Designing a nanobody against MsrB from Treponema pallidum

Our target is the MsrB domain of peptide methionine sulfoxide reductase MsrB/MsrA from Treponema pallidum: MLANLQHLSDIQYRVTQQSATETPFKNEFWNSYQPGFYLDVVSGELLFLSEDKFDSGCGWPSFSAPAYARAVIEKEDRTHNMLRTEVRSRNANSHLGHVFKDGPPERGGLRYCINSAALRFVAR

Our starting binder is this nanobody, numbered sequentially along its chain: DVQLVESGGGLVQPGGSLRLSCAASGFTLSRYTMGWFRQAPGKEREFIGAINRYDGNAYYADSEQGRFTISRDNSKNTLYLQMNSLRPEDTAVYYCAKFLLYVSAYADEDKRHYWGQGTLVTVSS

The predicted pose of the binder on its target:
């Protein structure tokens, strides 16, 4: 990984590097629905598209799929006395959030619940 | 038929308190994220806070300063907003909202939620 971490805010660093989770409904993109691209805040690699964003009511941005098949890495997470699947960026290995199987059935049934502080938005 | 009916609005003096109610019918309130929004004259609708369907906890917008409390009574299928230390700038129409599931990112805010008709709160001397 060659990404420069000095540009990260405290919350961006804690989320991406220390696996912190933002407060629901108190993060930049939970209620944002503008067309564009969601990039890794660390490396600028493409992670999600606005076309895959949907409202789940969870209080964080939710996506039905990554931007392309290998944009993210999924790992088992047993923290907080829960079994969840952690999602990390492929190149920067940033902690992003978790993926769940309770998403829209017509879009594959997945819900990528992602911390806003892991993302940078570029309008299209 | 889904219905949300807000009540409890009215005229209150600065520093006063008011409890708003949102009676839900046609669905089980606890199965959905439920929120409160408000719209002051000439302003866009503003998120106040929500009870998250996933953990049942209330969360509040960054602009909220600890004066408001969201709760629910599942036996009455009713959502509440307790407002304390009211100020003239809290004057607005207050809306209860049911967060719709799986709505497209391109949908307008009005289409991402089911809205009640609103209840007017006026804070004035």
């Amino acid at each position: 990984m060659l990404a420069n971490l000095q540009h990260l805010s405290d919350i961006q660093y804690r989320v991406t590097q220390q696996s912190a989770t933002e407060t629901p409904f108190k993060n930049e993109f939970w209620n944002s629905y503008q067309p564009g691209f969601y990039l890794d805040v660390v490396s600028g690699e493409l992670l999600f598209l606005s076309e895959d964003k949907f409202d789940s009511g969870c209080g964080w941005p939710s996506f039905s799929a990554p931007a392309y098949a290998r944009a993210v890495i999924e790992k088992e997470d047993r923290t907080h006395n829960m079994l969840r699947t952690e999602v990390r960026s492929r190149n920067a290995n940033s902690h992003l959030g978790h993926v769940f199987k309770d998403g829209p059935p017509e879009r594959g049934g997945l819900r990528y619940c992602i911390n806003s502080a892991a993302l940078r938005f570029v309008a299209r | 038929d889904v219905q949300l009916v807000e009540s409890g609005g009215g005229l209150v003096q600065p520093g006063g308190s008011l409890r708003l109610s949102c009676a839900a019918s046609g669905f089980t309130l606890s199965r959905y994220t439920m929120g409160w929004f408000r719209q002051a004259p000439g302003k866009e609708r503003e998120f106040i806070g929500a009870i998250n369907r996933y953990d049942g906890n209330a969360y509040y917008a960054d602009s909220e300063q600890g004066r408001f409390t969201i709760s629910r009574d599942n036996s009455k299928n009713t959502l509440y907003l307790q407002m304390n230390s009211l100020r003239p700038e809290d004057t607005a129409v207050y809306y209860c909202a049911k967060f719709l599931l799986y709505v497209s990112a391109y949908a307008d805010e009005d289409k991402r939620h089911y809205w009640g008709q609103g209840t007017l709160v006026t804070v004035s001397s």

None of these binders has been made or assayed, so every structure and every effect on binding is a prediction.

We begin by changing the binder's asparagine 52 to glutamate and tyrosine 54 to serine, both in CDR2. Asn52 rests on the target's Phe25 and hydrogen-bonds to its Cys58 backbone, while Tyr54 bonds to the target's Ser56 backbone and covers Gly57, Cys58 and Arg111. Predicted binding is far weaker. No reliable pose emerges, perhaps because a charge arrives beside backbone atoms just as an aromatic cover disappears.

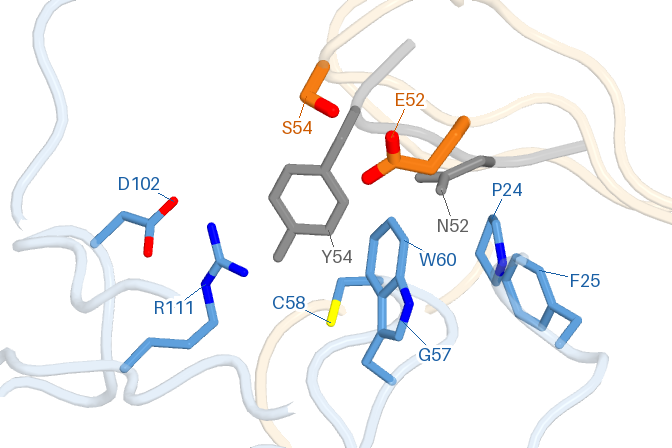
Asparagine 52 to glutamate and tyrosine 54 to serine, old side chains gray and new ones orange, with target Phe25, Cys58 and Arg111 in blue. Only one of the repeated predictions is pictured each time, with dashes for its possible hydrogen bonds; some don't hold up in repeat predictions, and the text doesn't count them.

Still working from the start, we change tyrosine 59 to methionine and, in CDR3, leucine 101 to arginine. Tyr59 lies against the target's Thr23, Pro24 and Phe25, and Leu101 grazes its Asp55 and Ser56. This design underperforms badly in silico. Its placement is uncertain, so either the lost ring or the added charge could be responsible.

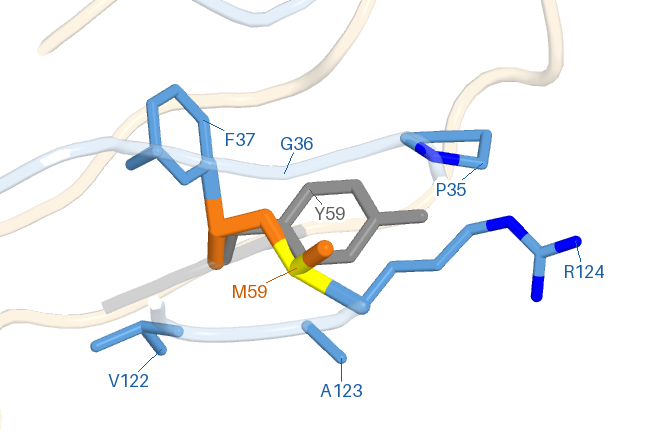
Tyrosine 59 to methionine, the old binder overlaid on the new pose, near target Pro35, Phe37 and Arg124.

Next, in CDR3, come phenylalanine 99 to tryptophan and tyrosine 106 to histidine. Phe99 sits against the target's Phe25 and Trp30, while Tyr106 meets its Pro35 and hydrogen-bonds to Ser50, Glu51 and Arg124. Predicted affinity rises, and this becomes the parent, the design we build on. Trp99 touches target Trp30 and Gly57 and hydrogen-bonds to Asp55, which also gains a salt bridge from binder Arg112. His106 retains only the Pro35 contact. Tryptophan's ring NH, which phenylalanine lacks, is a plausible source of the gain.

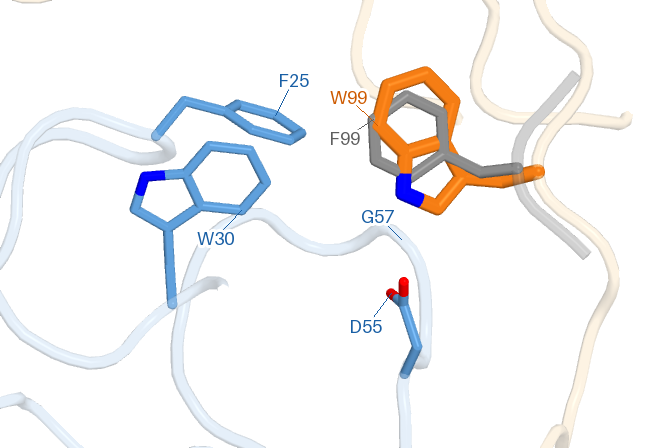
Phenylalanine 99 to tryptophan, with target Phe25, Trp30, Asp55 and Gly57.

Now take tyrosine 102 to glycine and alanine 105 to serine. Tyr102 spans the target's Phe54, Gly103, Pro104 and Pro105 and bonds to its Asp102 backbone; Ala105 nestles against target Tyr33 and Lys53. The pair is predicted to be severely damaging. There is no dependable pose, and losing the broad tyrosine surface seems the likelier cause.

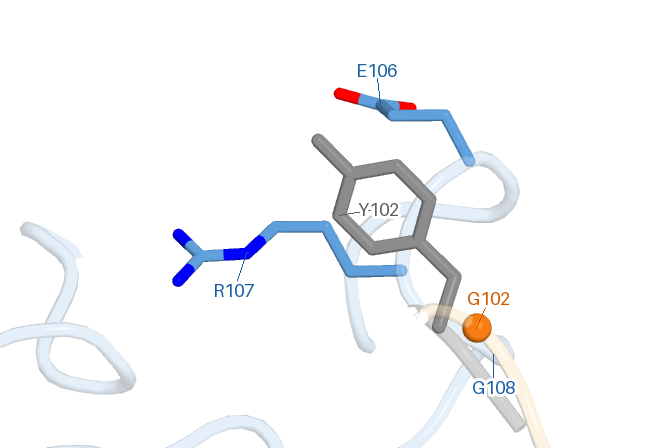
Tyrosine 102 to glycine, the old binder overlaid on the new pose, near target Glu106 and Arg107.

The next step changes serine 104 to proline and histidine 106 to isoleucine. Ser104 skims the target's Lys53 and Phe54, and His106 leans on its Pro35. The result outperforms the parent in silico and replaces it. The binder's new proline makes the same light contacts, and Ile106 only brushes target Tyr33. Contacts don't explain the gain, though proline may stiffen CDR3 in a useful shape.

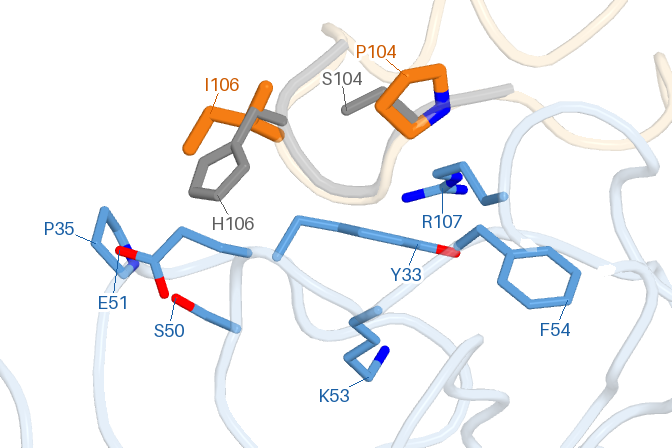
Serine 104 to proline and histidine 106 to isoleucine, with target Tyr33, Pro35, Lys53 and Phe54.

What about tryptophan 99 to phenylalanine with aspartate 108 to asparagine? Trp99 engages the target's Asp55 and Gly57, while Asp108 has no lasting partner. Predicted affinity falls. Phe99 settles on target Phe25, as do binder Thr33 and Asn52, but that may not repay the lost hydrogen bonds from position 99 to target Asp55 and from Arg112 to target Asn31.

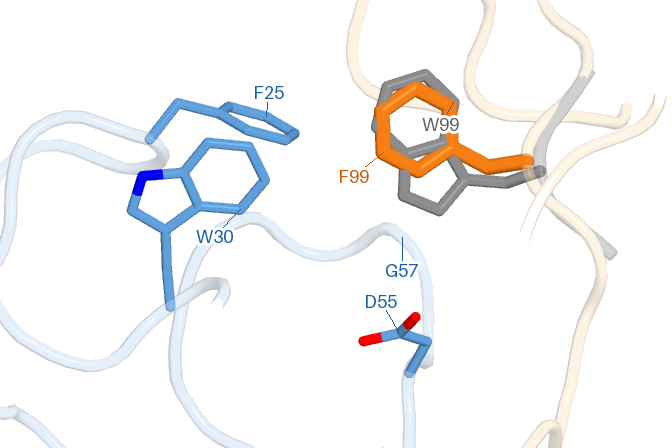
Tryptophan 99 to phenylalanine, with target Phe25, Trp30 and Asp55.

We then pair tryptophan 99 to phenylalanine with glutamate 109 to leucine. Trp99 again starts bonded to target Asp55, and Glu109 just reaches target Asn31. Predicted binding is about unchanged, and we keep the parent. Phe99 shifts to Phe25 as before, and Leu109 makes no stable contact. The Asp55 bond is evidently not indispensable, but the contacts don't show why this pairing fares differently.

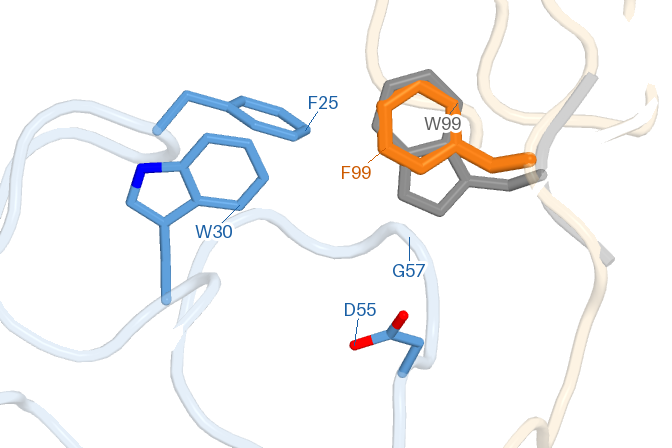
Tryptophan 99 to phenylalanine, beside target Phe25, Asp55 and Gly57.

Now we change asparagine 52 to serine and histidine 113 to phenylalanine. Asn52 bonds to the target's Cys58 backbone, and His113 lightly touches its Asp55. Predicted binding is stronger, so both edits enter the parent. Ser52 merely grazes target Gly57, and Phe113 has no steady partner. However, Trp99 now reaches target Phe25, and Tyr102 pairs backbone to backbone with target Asp55. A smaller residue at 52 may let the loops seat more closely.

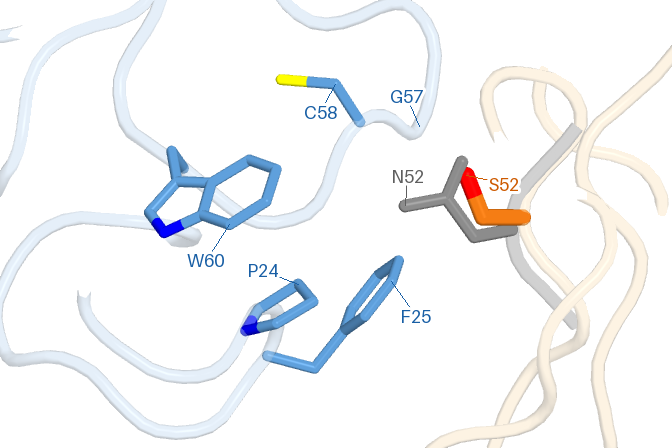
Asparagine 52 to serine, with target Phe25, Gly57 and Cys58.

Consider tyrosine 102 to glycine with isoleucine 106 to serine. Tyr102 bridges the target's loops around Asp55 and Pro104, while Ile106 brushes its Tyr33. Predicted affinity falls sharply. Gly102 only skims target Pro104, Glu106 and Arg107, Ser106 holds nothing, and binder Val103 loses its backbone bond to target Asp55. Glycine probably both removes packing and loosens CDR3.

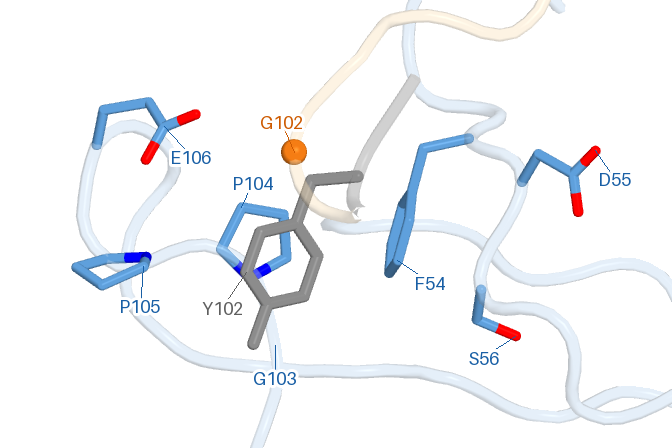
Tyrosine 102 to glycine, with target Phe54, Asp55, Pro104 and Pro105.

Next are tyrosine 54 to tryptophan and alanine 105 to methionine. Tyr54 covers the target's Ser56 through Cys58 and Arg111, and Ala105 meets its Tyr33 and Lys53. These edits are predicted to be tolerated, without displacing the parent. Trp54 occupies much the same patch, and Met105 extends to target Phe54 and Asp55. The gains may be offset, since binder Tyr102 leaves Phe54 and binder Asp62 loses its salt bridge to target Lys26.

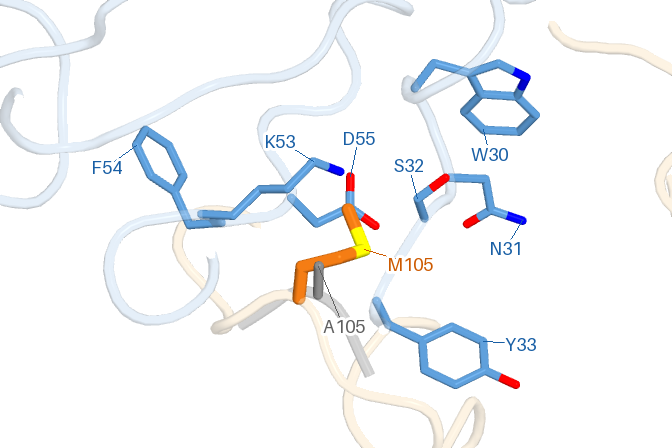
Alanine 105 to methionine, with target Tyr33, Lys53, Phe54 and Asp55.

We move to alanine 105 to glycine and alanine 107 to leucine. Both alanines rest on the target's Tyr33, and Ala105 also on its Lys53. This combination is expected to hurt. Leu107 stays on Tyr33, but Gly105 offers only a backbone bond to Lys53, and Val103 loses its bond to target Asp55. The missing methyl or the bulkier leucine may shift the loop.

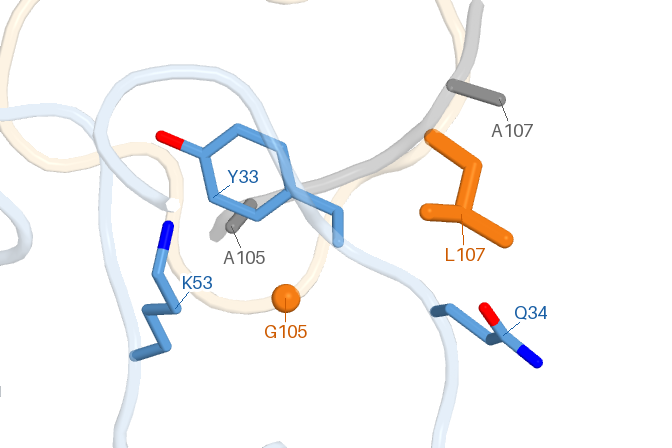
Alanine 105 to glycine and alanine 107 to leucine, the old binder overlaid on the new pose, near target Tyr33 and Lys53.

Another step combines serine 52 to threonine with alanine 105 to leucine. Ser52 grazes target Gly57, and Ala105 sits against target Tyr33 and Lys53. In silico, it underperforms the parent. Thr52 gains target Phe25 and Leu105 adds target Phe54 and Asp55, yet binder Tyr102 and Val103 lose their backbone bonds to Asp55. The branched side chains may push the backbones out of register.

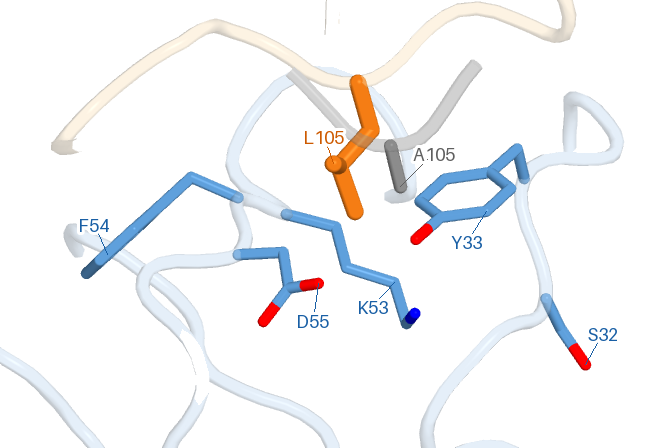
Alanine 105 to leucine, with target Tyr33, Lys53 and Asp55.

Now we try leucine 101 to histidine and isoleucine 106 to alanine. Leu101 lightly touches the target's Asp55 and Ser56, and Ile106 its Tyr33. Predicted affinity holds level, and the parent stays. His101 bonds to the target's Ser56 backbone and Ala106 still brushes Tyr33, while Tyr102 gives up target Phe54 and its Asp55 bond. This looks like an even trade, and suggests that position 106 needs little bulk.

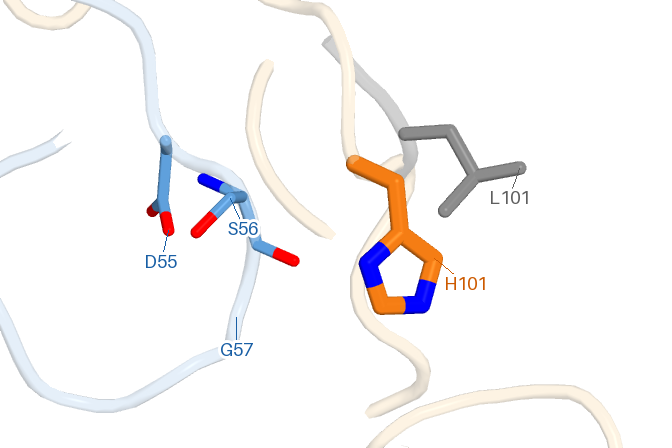
Leucine 101 to histidine, with target Asp55, Ser56 and Gly57.

Then come threonine 33 to serine, in CDR1, and serine 52 to aspartate. Thr33 presses on the target's Gly57 and bonds to its backbone, with Ser52 just touching the same glycine. Predicted binding is much weaker. No trustworthy pose remains. As with glutamate earlier, an acid at 52 may be poorly suited to backbone carbonyls and a nearby aromatic ring.

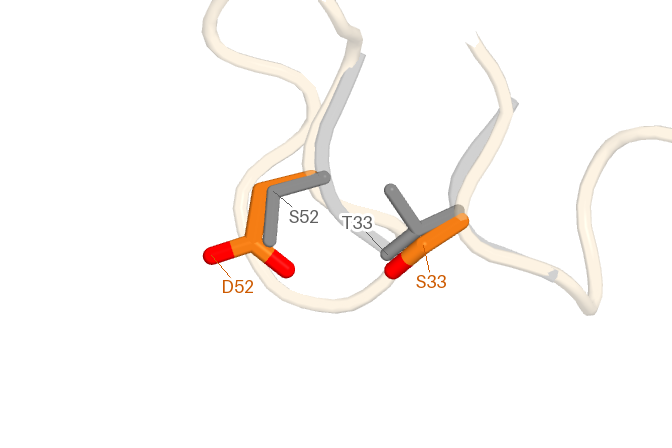
Threonine 33 to serine and serine 52 to aspartate, the old binder overlaid on the new pose.

Suppose we change leucine 101 to glutamine and alanine 105 to glycine. Leu101 skims target Asp55 and Ser56, and Ala105 contacts target Tyr33 and Lys53. The design roughly matches the parent in silico and is not adopted. Gln101 bonds to the target's Asp102 backbone, and Gly105 grazes its Glu51. Glutamine may be compensating for Tyr102, which loses that Asp102 bond and some packing.

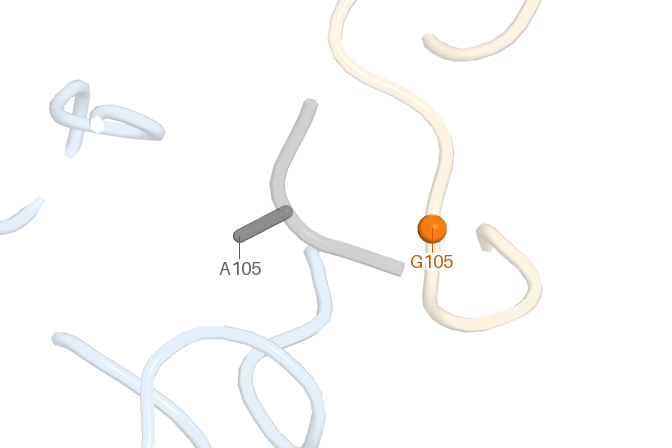
Alanine 105 to glycine, the old binder overlaid on the new pose.

We next combine tryptophan 99 to phenylalanine with leucine 101 to lysine. Trp99 lies on the target's Phe25, Ser56 and Gly57 and bonds to Asp55, while Leu101 skims Asp55 and Ser56. The edits are predicted to be damaging. Phe99 contacts target Phe25 and Trp30 but cannot make the hydrogen bond, and Lys101 hardly reaches Asp55, so its opposite charge apparently offers no substitute.

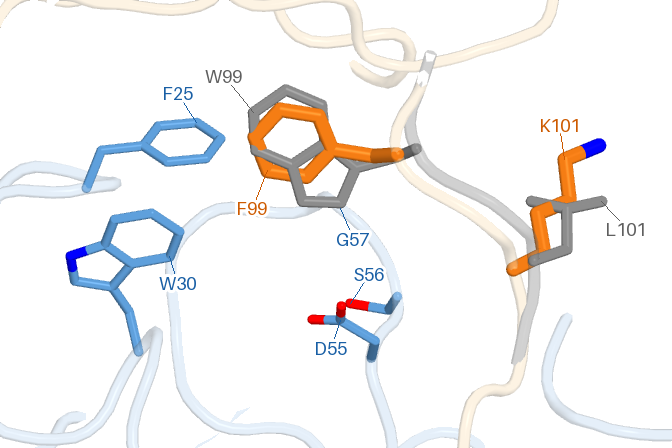
Tryptophan 99 to phenylalanine and leucine 101 to lysine, with target Phe25, Trp30 and Asp55.

Now take serine 52 to histidine and valine 103 to leucine. Ser52 sits at the edge of target Gly57, and Val103 pairs with the backbone of target Asp55. Predicted affinity falls steeply. The binder cannot be placed with confidence. Since leucine could make the same backbone bond, crowding at 52 is the more natural suspect.

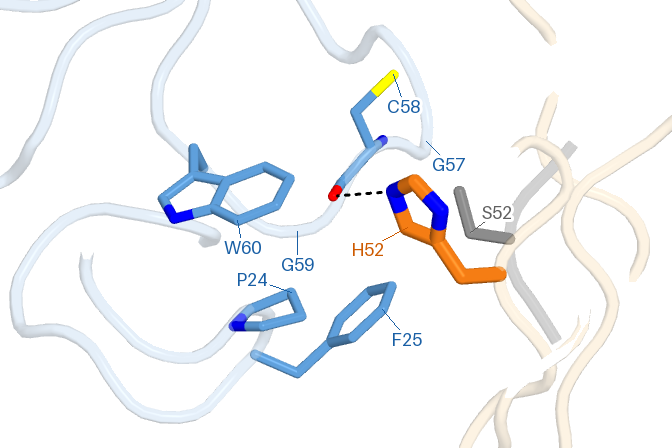
Serine 52 to histidine, with target Phe25, Gly57 and Cys58.

The best design overall therefore carries Ser52, Trp99, Pro104, Ile106 and Phe113. It far outperforms the start in silico, with a moderately confident predicted interface. Here is its sequence: DVQLVESGGGLVQPGGSLRLSCAASGFTLSRYTMGWFRQAPGKEREFIGAISRYDGNAYYADSEQGRFTISRDNSKNTLYLQMNSLRPEDTAVYYCAKWLLYVPAIADEDKRFYWGQGTLVTVSS

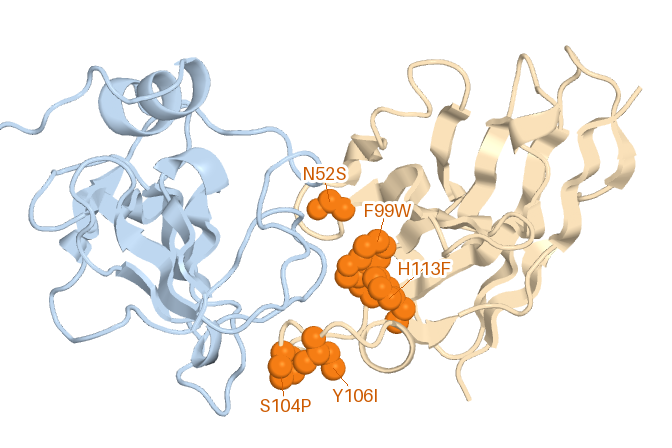
The whole final complex, target pale blue and binder pale orange, with side chains that differ from the start as orange spheres.

So what does this target want? Edits always came in pairs, so each assignment is an inference. The predictions favor aromatic residues around the target's loop from Phe54 to Cys58: tyrosine at binder position 102, tryptophan at 99 to bond with Asp55, and tyrosine or tryptophan at 54. They also favor a CDR3 whose backbone pairs with Asp55, possibly steadied by proline at 104. Around this core, binder Thr33 holds target Gly57, binder Phe47, Ala50 and Tyr59 surround target Phe25, and binder Asp62 and Arg112 meet target Lys26 and Asn31.

The predictions prefer a small, neutral serine at binder position 52 and support alanine at 105, where glycine and larger residues at best break even. Position 106 appears permissive. They argue against acids or bulk at 52, glycine at 102 and positive charge at 101, and against extra side-chain contact that comes at the cost of backbone pairing.